Designing a minibinder against the toxin RelE

The target is the addiction module toxin RelE from Hyphomicrobiales.

Target sequence: MMAGALHTVIETEIYLRSAERLMTEAERAAVVDVLAADPFAGDVIPGTGGLRKVRVPLTGRGKRGGARVITCFVSARGVYLLLAYAKNDQANPTPAQAQALARLVDTLF

Starting binder, the first reference: ENFSLVIPLFKRGKFYYVAVYKHPGYRVTFQKELEFPTKKEAEEAIERFRKDYPVEVIEKGEIDQ

Predicted complex (target, then binder):
């Protein structure tokens, strides 16, 4: 990785189906900007082959907690956004979800 | 504003699919997936997109059902 280079960030269909319910366009754009500058943002999820969990603050006093975005960096491709969920709904993806998301990355472009 | 399209072309089952992603820079965003009964029809749809936008096609071949 070259210092200062922006990385491609890929918003997958699966991610968008969940993320559009939870985040505004401005919030989704902010997530993209963070990861384009730092594809290793967030915490590694152990046992998943490189999935990370990024904490996303949500705008407004009427919203509850934050969101979590599951990502994967593939060095030749960029950062895939794979899933979004509300912090209050779950702490982490299940092992089955994590495995399915990792396999999905292998089949995306 | 200027953007291009990145379009995976792939077969799943009996049908061919064109998955359209909008690429206005470093943010690549899924837009839609179109289904066609033949590869030629899928390719013709891609050529219609090229009339309006630069297009990069990524041929994925047949993928898992």
């Amino acid at each position: 990785m070259m210092a200062g280079a922006l990385h491609t960030v890929i918003e997958t269909e699966i991610y968008l189906r969940s993320a559009e319910r939870l985040m505004t366009e401005a919030e989704r754009a902010a997530v993209v900007d963070v990861l384009a500058a730092d594809p290793f943002a967030g915490d590694v999820i152990p046992g998943t082959g490189g999935l990370r969990k990024v904490r996303v603050p949500l705008t407004g006093r009427g919203k509850r907690g934050g969101a979590r975005v599951i990502t994967c960096f593939v060095s030749a491709r960029g950062v895939y956004l794979l899933l979004a969920y509300a912090k209050n709904d779950q702490a982490n993806p299940t092992p089955a979800q994590a495995q399915a998301l990792a396999r999905l990355v292998d089949t995306l472009f | 504003e200027n953007f291009s399209l990145v379009i995976p072309l792939f077969k799943r089952g009996k049908f061919y699919y064109v998955a359209v992603y909008k690429h206005p820079g470093y943010r690549v965003t899924f837009q839609k997936e179109l289904e066609f009964p033949t590869k030629k029809e899928a390719e013709e749809a891609i050529e219609r997109f090229r009339k309006d936008y630069p297009v990069e096609v990524i041929e994925k071949g047949e993928i898992d059902q």

Every structure and effect on binding described here is computed rather than measured.

1. What does Y26Q+R27H do? The binder's loop residue Y26 rests on target L6, V32 and A36 and hydrogen-bonds to D33, while its neighbour R27, on strand 3, forms salt bridges with target E11 and E25. Prediction: The pair is strongly deleterious, and no reliable binding arrangement emerges. Glutamine lacks the aromatic ring, and histidine is shorter than arginine and mostly uncharged, so both packing and charge pairing may suffer.

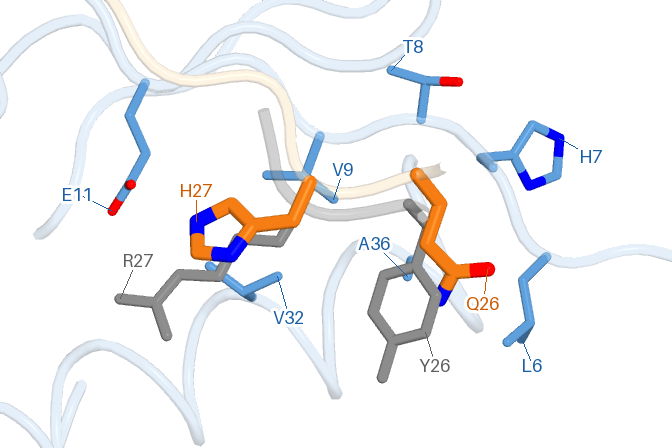
Y26Q+R27H, with old side chains in gray, new ones in orange, and target residues including L6, E11, V32 and A36 in blue. The close-ups each come from a single predicted structure, whose polar contacts are dashed; some don't hold up in repeat predictions, and the text doesn't count them.

2. How does V6I+Y21R fare? Binder V6, on strand 1, and Y21, on strand 2, both touch target F109, and Y21 also meets target I10. Prediction: This candidate scores far below the reference and cannot be placed on the target with confidence. A charged arginine probably suits this hydrophobic patch poorly, though the bulkier isoleucine could contribute.

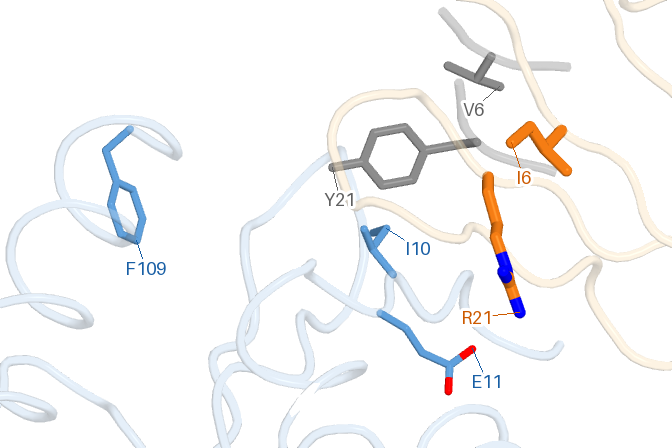
V6I+Y21R beside target I10, E11 and F109.

3. What follows from Q31D+F49Y? Neither Q31, on binder strand 3, nor F49, in its helix, keeps a steady contact with the target. Prediction: The pair is beneficial, and this candidate becomes the reference. The new residues make no lasting contact either, so the contacts do not explain the gain.

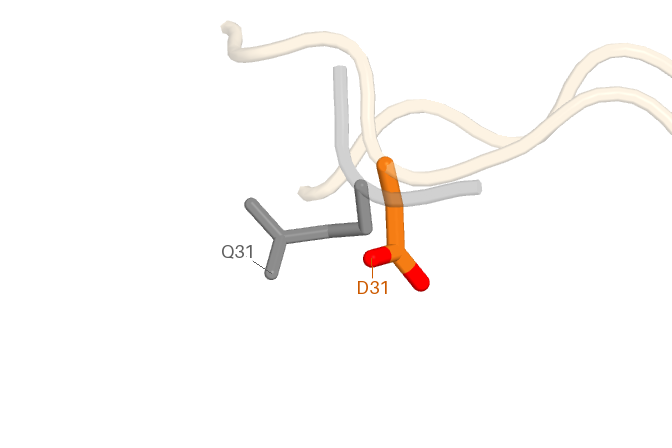
Q31D, with no target residue near enough to draw.

4. What is the effect of V6L+Y21L+E56K? Binder V6 and Y21 cover the target's I10 and F109 patch, and E56, on binder strand 4, only grazes target R77. Prediction: These mutations severely impair binding, leaving no dependable model of the complex. Leucines preserve hydrophobicity but may have the wrong shape, and lysine could be repelled by target R77. The effects cannot be separated.

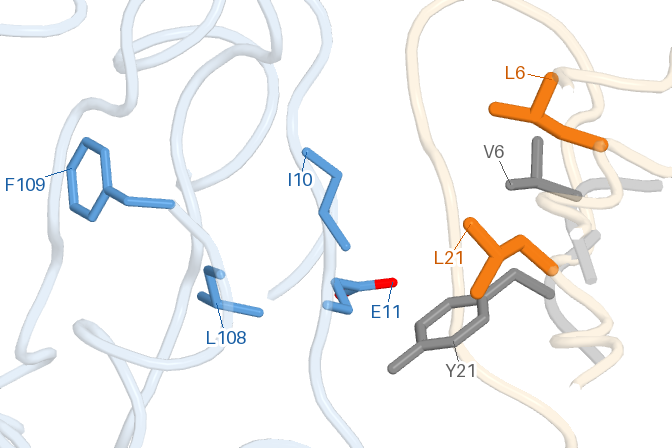
V6L+Y21L with target I10, E11, L108 and F109.

5. How does R27L+K60I compare with the reference? Binder R27 pairs with target E11 and E25. Binder K60, in a loop, hydrogen-bonds to the backbone of target D106 and F109 and lies against T107 and F109. Prediction: The candidate underperforms badly in silico, and its position on the target is uncertain. Neither hydrocarbon side chain can form salt bridges or hydrogen bonds, a likely reason for the loss.

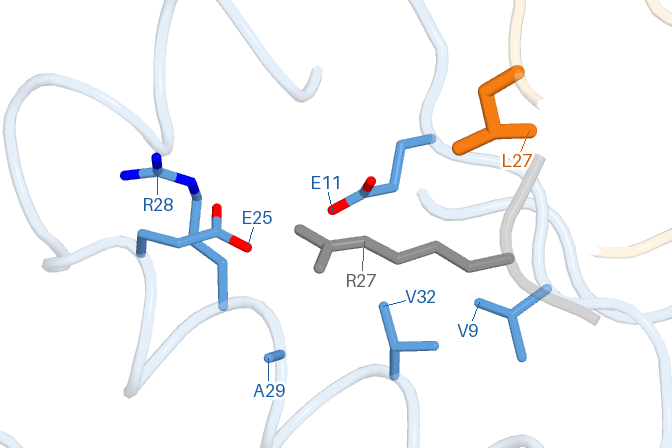
R27L overlaid on the reference's pose, with target E11, E25, R28, A29 and V32.

6. What happens with V18L+H23Q+P37K? Binder V18 and H23 lie on strand 2 and P37 in a loop, all without persistent target contacts. Prediction: The candidate outperforms the reference and replaces it. The new side chains do not engage the target, and binder K60 even stops packing against target F109. An effect on the binder's own fold is possible, but the contacts offer no explanation.

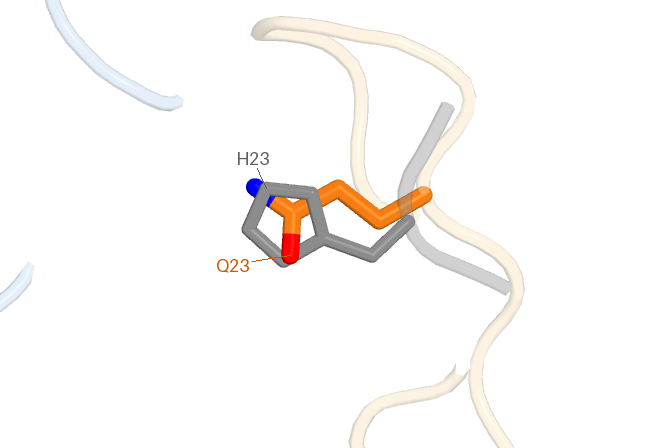
H23Q, with no target residue within drawing range.

7. Does Y26H+V28E change binding? Binder Y26 sits on target L6, V32 and A36. Binder V28, on strand 3, touches target T8 and I10, and its backbone pairs with target V9 and E11. Prediction: The combination is damaging. Binder H26 keeps the hydrogen bond to target D33 but loses V32. Binder E28 retains the backbone pairing and gains a salt bridge to target R77, yet binder V6, P8 and Y21 all lose contact with target F109. The new charge pair apparently cannot repay the lost hydrophobic packing.

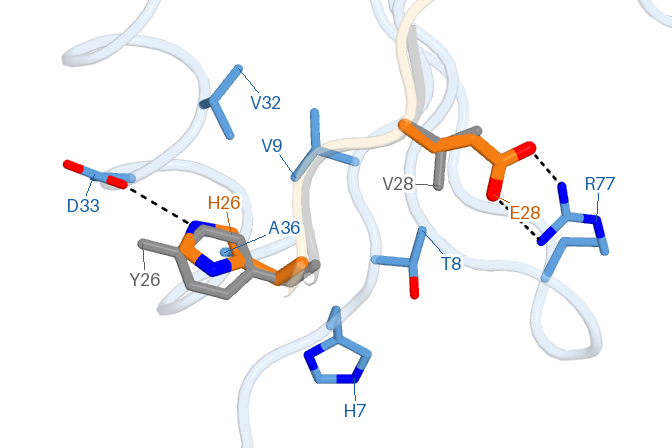
Y26H+V28E among target T8, V9, V32, D33, A36 and R77.

8. What does R27K+F30A bring? Besides its salt bridges, binder R27 leans on target A29 and V32. Binder F30, on strand 3, lies over target T12 and E13 and shares a backbone hydrogen bond with E11. Prediction: This pair is highly deleterious, with no convincing bound arrangement. Lysine keeps the charge but may lack arginine's reach and forked hydrogen-bonding tip, while alanine removes most of a packing surface.

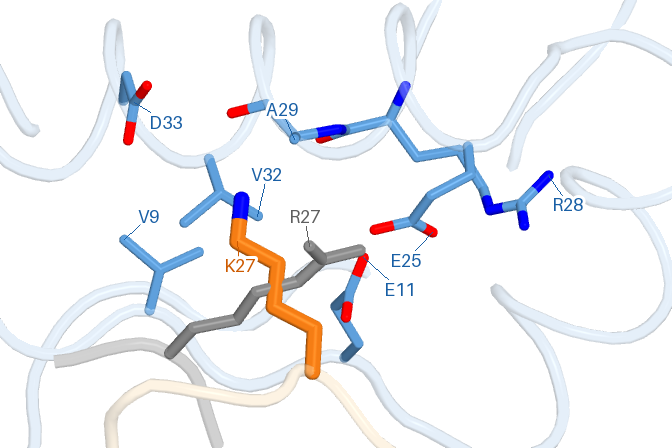
R27K overlaid on the reference's pose, near target E11, E25, A29 and V32.

9. Where does E33D+I63S land? Binder E33, on strand 3, has no steady target contact in the current reference, and binder I63, in a loop, just brushes target T107. Prediction: It scores far below the reference, and the complex cannot be modelled reliably. Such sparse contacts do not account for so large a drop.

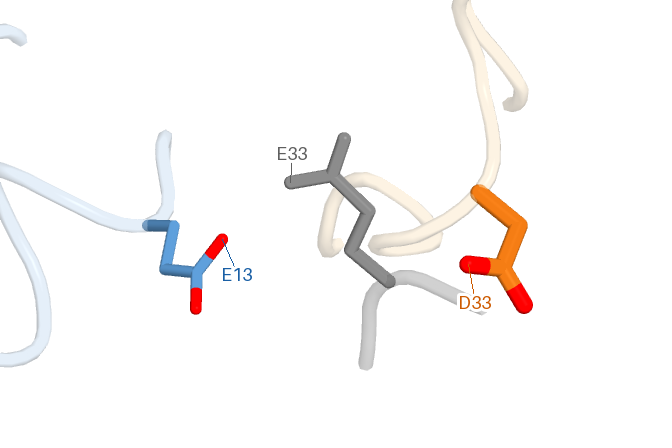
E33D near target E13.

10. What comes of P24K+D64E? Binder P24, on strand 2, and D64, in the terminal loop, have no stable partners on the target. Prediction: The pair greatly improves binding and is carried forward in a new reference. Neither new residue holds a target contact, but binder Y26 now packs against target D33, and binder K60 regains target F109. Removing proline might let the nearby backbone settle better, though neither mutation is tested alone.

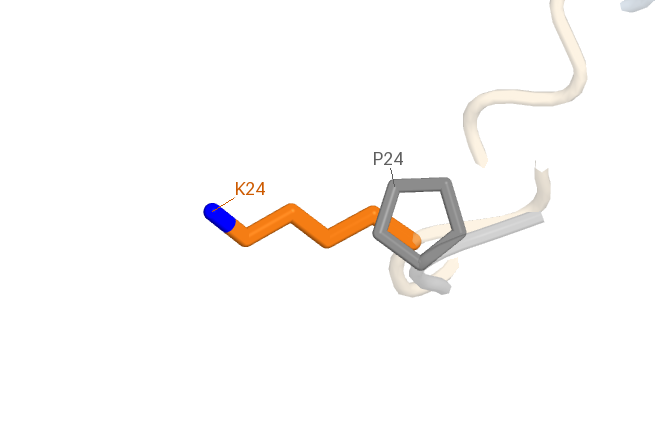
P24K, with no target residue close enough to show.

11. How does Y26L+V28I+F30N perform? Binder Y26 contacts target L6, V32, D33 and A36, binder V28 meets target T8 and I10, and binder F30 covers target T12 and E13. Prediction: The candidate underperforms in silico. Binder I28 and N30 keep their predecessors' partners, whereas L26 lies against target L6, H7 and T8 and gives up V32, D33 and A36. Losing that target helix is the likeliest cost, although the other mutations may share the blame.

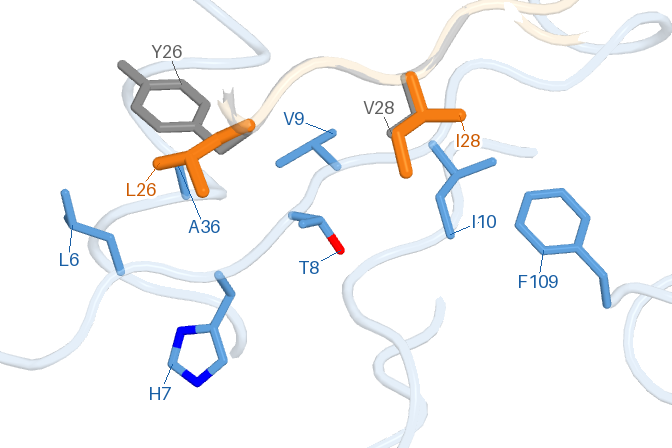
Y26L+V28I with target L6, H7, T8, I10, A36 and F109.

12. What about Y26K+F30R? Binder Y26 spans target L6 and the helix carrying D33, while binder F30 rests on target T12 and E13. Prediction: The mutations are very damaging. Binder K26 leaves the helix for target L6, H7 and T8, hydrogen-bonding to the L6 backbone. Binder R30 forms a salt bridge with target E13 but loses T12, and binder K60 slips off target F109. Again, added polar bonds seem a poor exchange for lost packing.

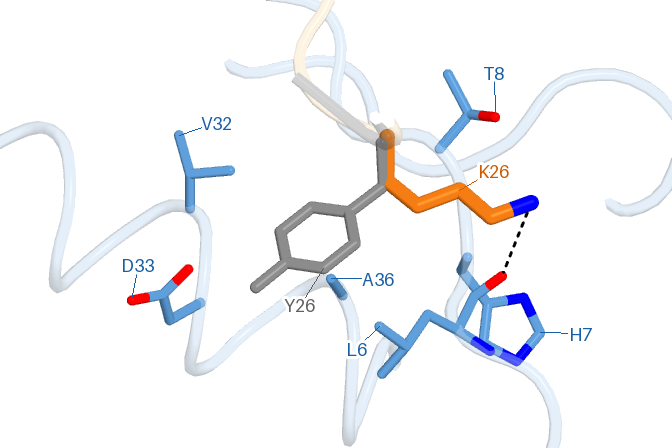
Y26K beside target L6, H7, T8, V32, D33 and A36.

13. What does K37P+Y49F do? It restores the starting residues at a loop site and a helix site of the binder, neither in steady contact with the target. Prediction: The change is about neutral, and the reference stays. The restored residues form no lasting contacts either, suggesting that the earlier P37K and F49Y are dispensable in this background.

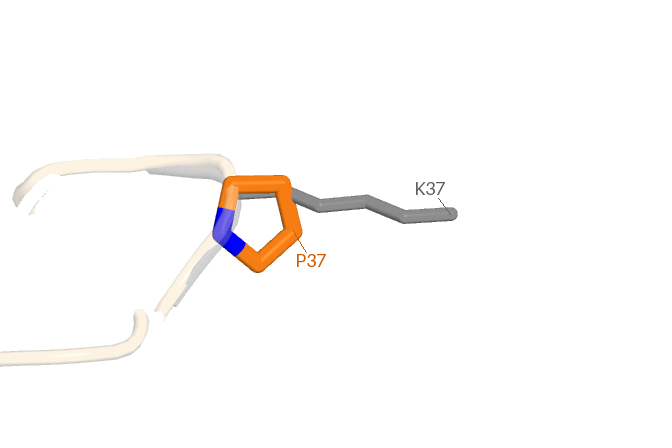
K37P, with no target residue near enough to appear.

14. How does Y21R+Y26H+R27W fare? Binder Y21 touches target I10 and F109, binder Y26 hydrogen-bonds to target D33, and binder R27 bridges target E11 and E25. Prediction: Binding is sharply impaired, and no trustworthy placement is found. Tryptophan cannot replace the salt bridges, and arginine brings charge to a hydrophobic patch, so several anchors probably weaken together.

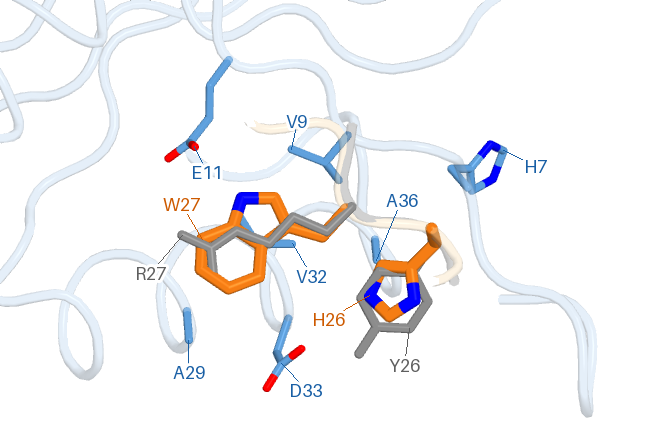
Y26H+R27W with target E11, A29, V32, D33 and A36.

15. What is the effect of A19S+V28I+K37P? Binder V28 lies against target T8 and I10, while binder A19, on strand 2, and the loop residue K37 have no regular target contact. Prediction: The set is tolerated, scoring about level with the reference, which is retained. Binder I28 preserves the packing and backbone bonds and also reaches target F109. There appears to be room for a slightly larger branched side chain, which points to Y26L or F30N as the problem in candidate 11.

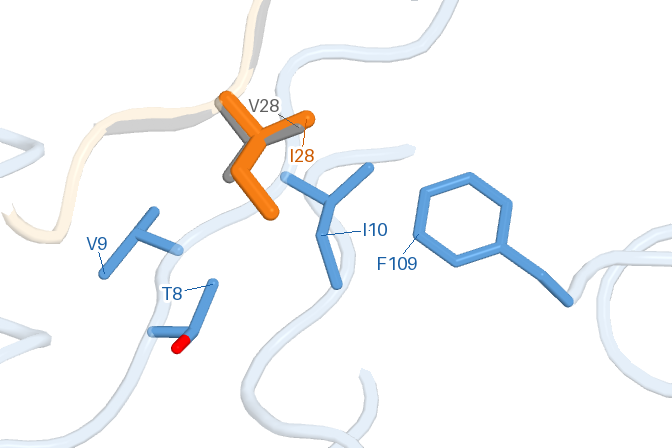
V28I next to target T8, V9, I10 and F109.

16. What happens with R27K+F30V? Binder R27 pairs with target E11 and E25 and touches A29 and V32, and binder F30 sits over target T12 and E13. Prediction: The candidate scores far below the reference. Binder K27 touches only target V32, with both salt bridges gone, while binder V30 keeps the old contacts and adds target L16. Elsewhere, binder F10 and K60 pick up target T107, but Y26 stops packing on target D33 and K60 on target F109. The missing salt bridges are the most plausible cause, suggesting that positive charge alone is insufficient at position 27.

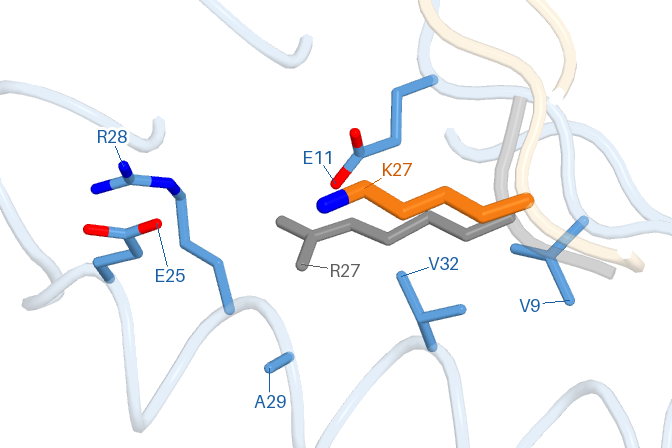
R27K among target E11, E25, R28, A29 and V32.

The best design overall is candidate 10, which carries V18L+H23Q+P24K+Q31D+P37K+F49Y+D64E. It far outperforms the starting binder in silico, and its interface is modelled with confidence.

Final sequence: ENFSLVIPLFKRGKFYYLAVYKQKGYRVTFDKELEFKTKKEAEEAIERYRKDYPVEVIEKGEIEQ

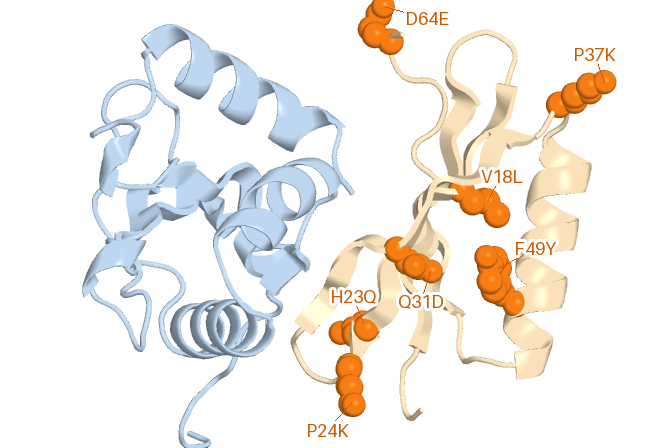
The whole final complex, with the target in pale blue, the binder in pale orange and side chains that differ from the start as orange spheres.

The predictions favor a binder whose backbone at positions 26, 28 and 30 pairs with the target strand at V9 and E11. Along this segment, they favor tyrosine at 26 to span target L6, V32, D33 and A36, and arginine at 27 to reach target E11 and E25. Position 28 accepts valine or isoleucine against target T8 and I10. Binder T29, never varied, hydrogen-bonds to target E11, and binder F30 is worth keeping, although its ring's contribution is never isolated. A second, largely hydrophobic patch gathers binder V6, P8, Y21, I58 and K60 around target F109.

Because mutations always come in groups, these preferences are inferences. The predictions argue against replacing binder Y26 or R27, even with similar residues, against charge at 21 or 28, and against trading packing for new salt bridges. Every predicted gain comes from positions without steady target contacts while the central residues stay intact, though E33D+I63S warns that peripheral changes can also be costly.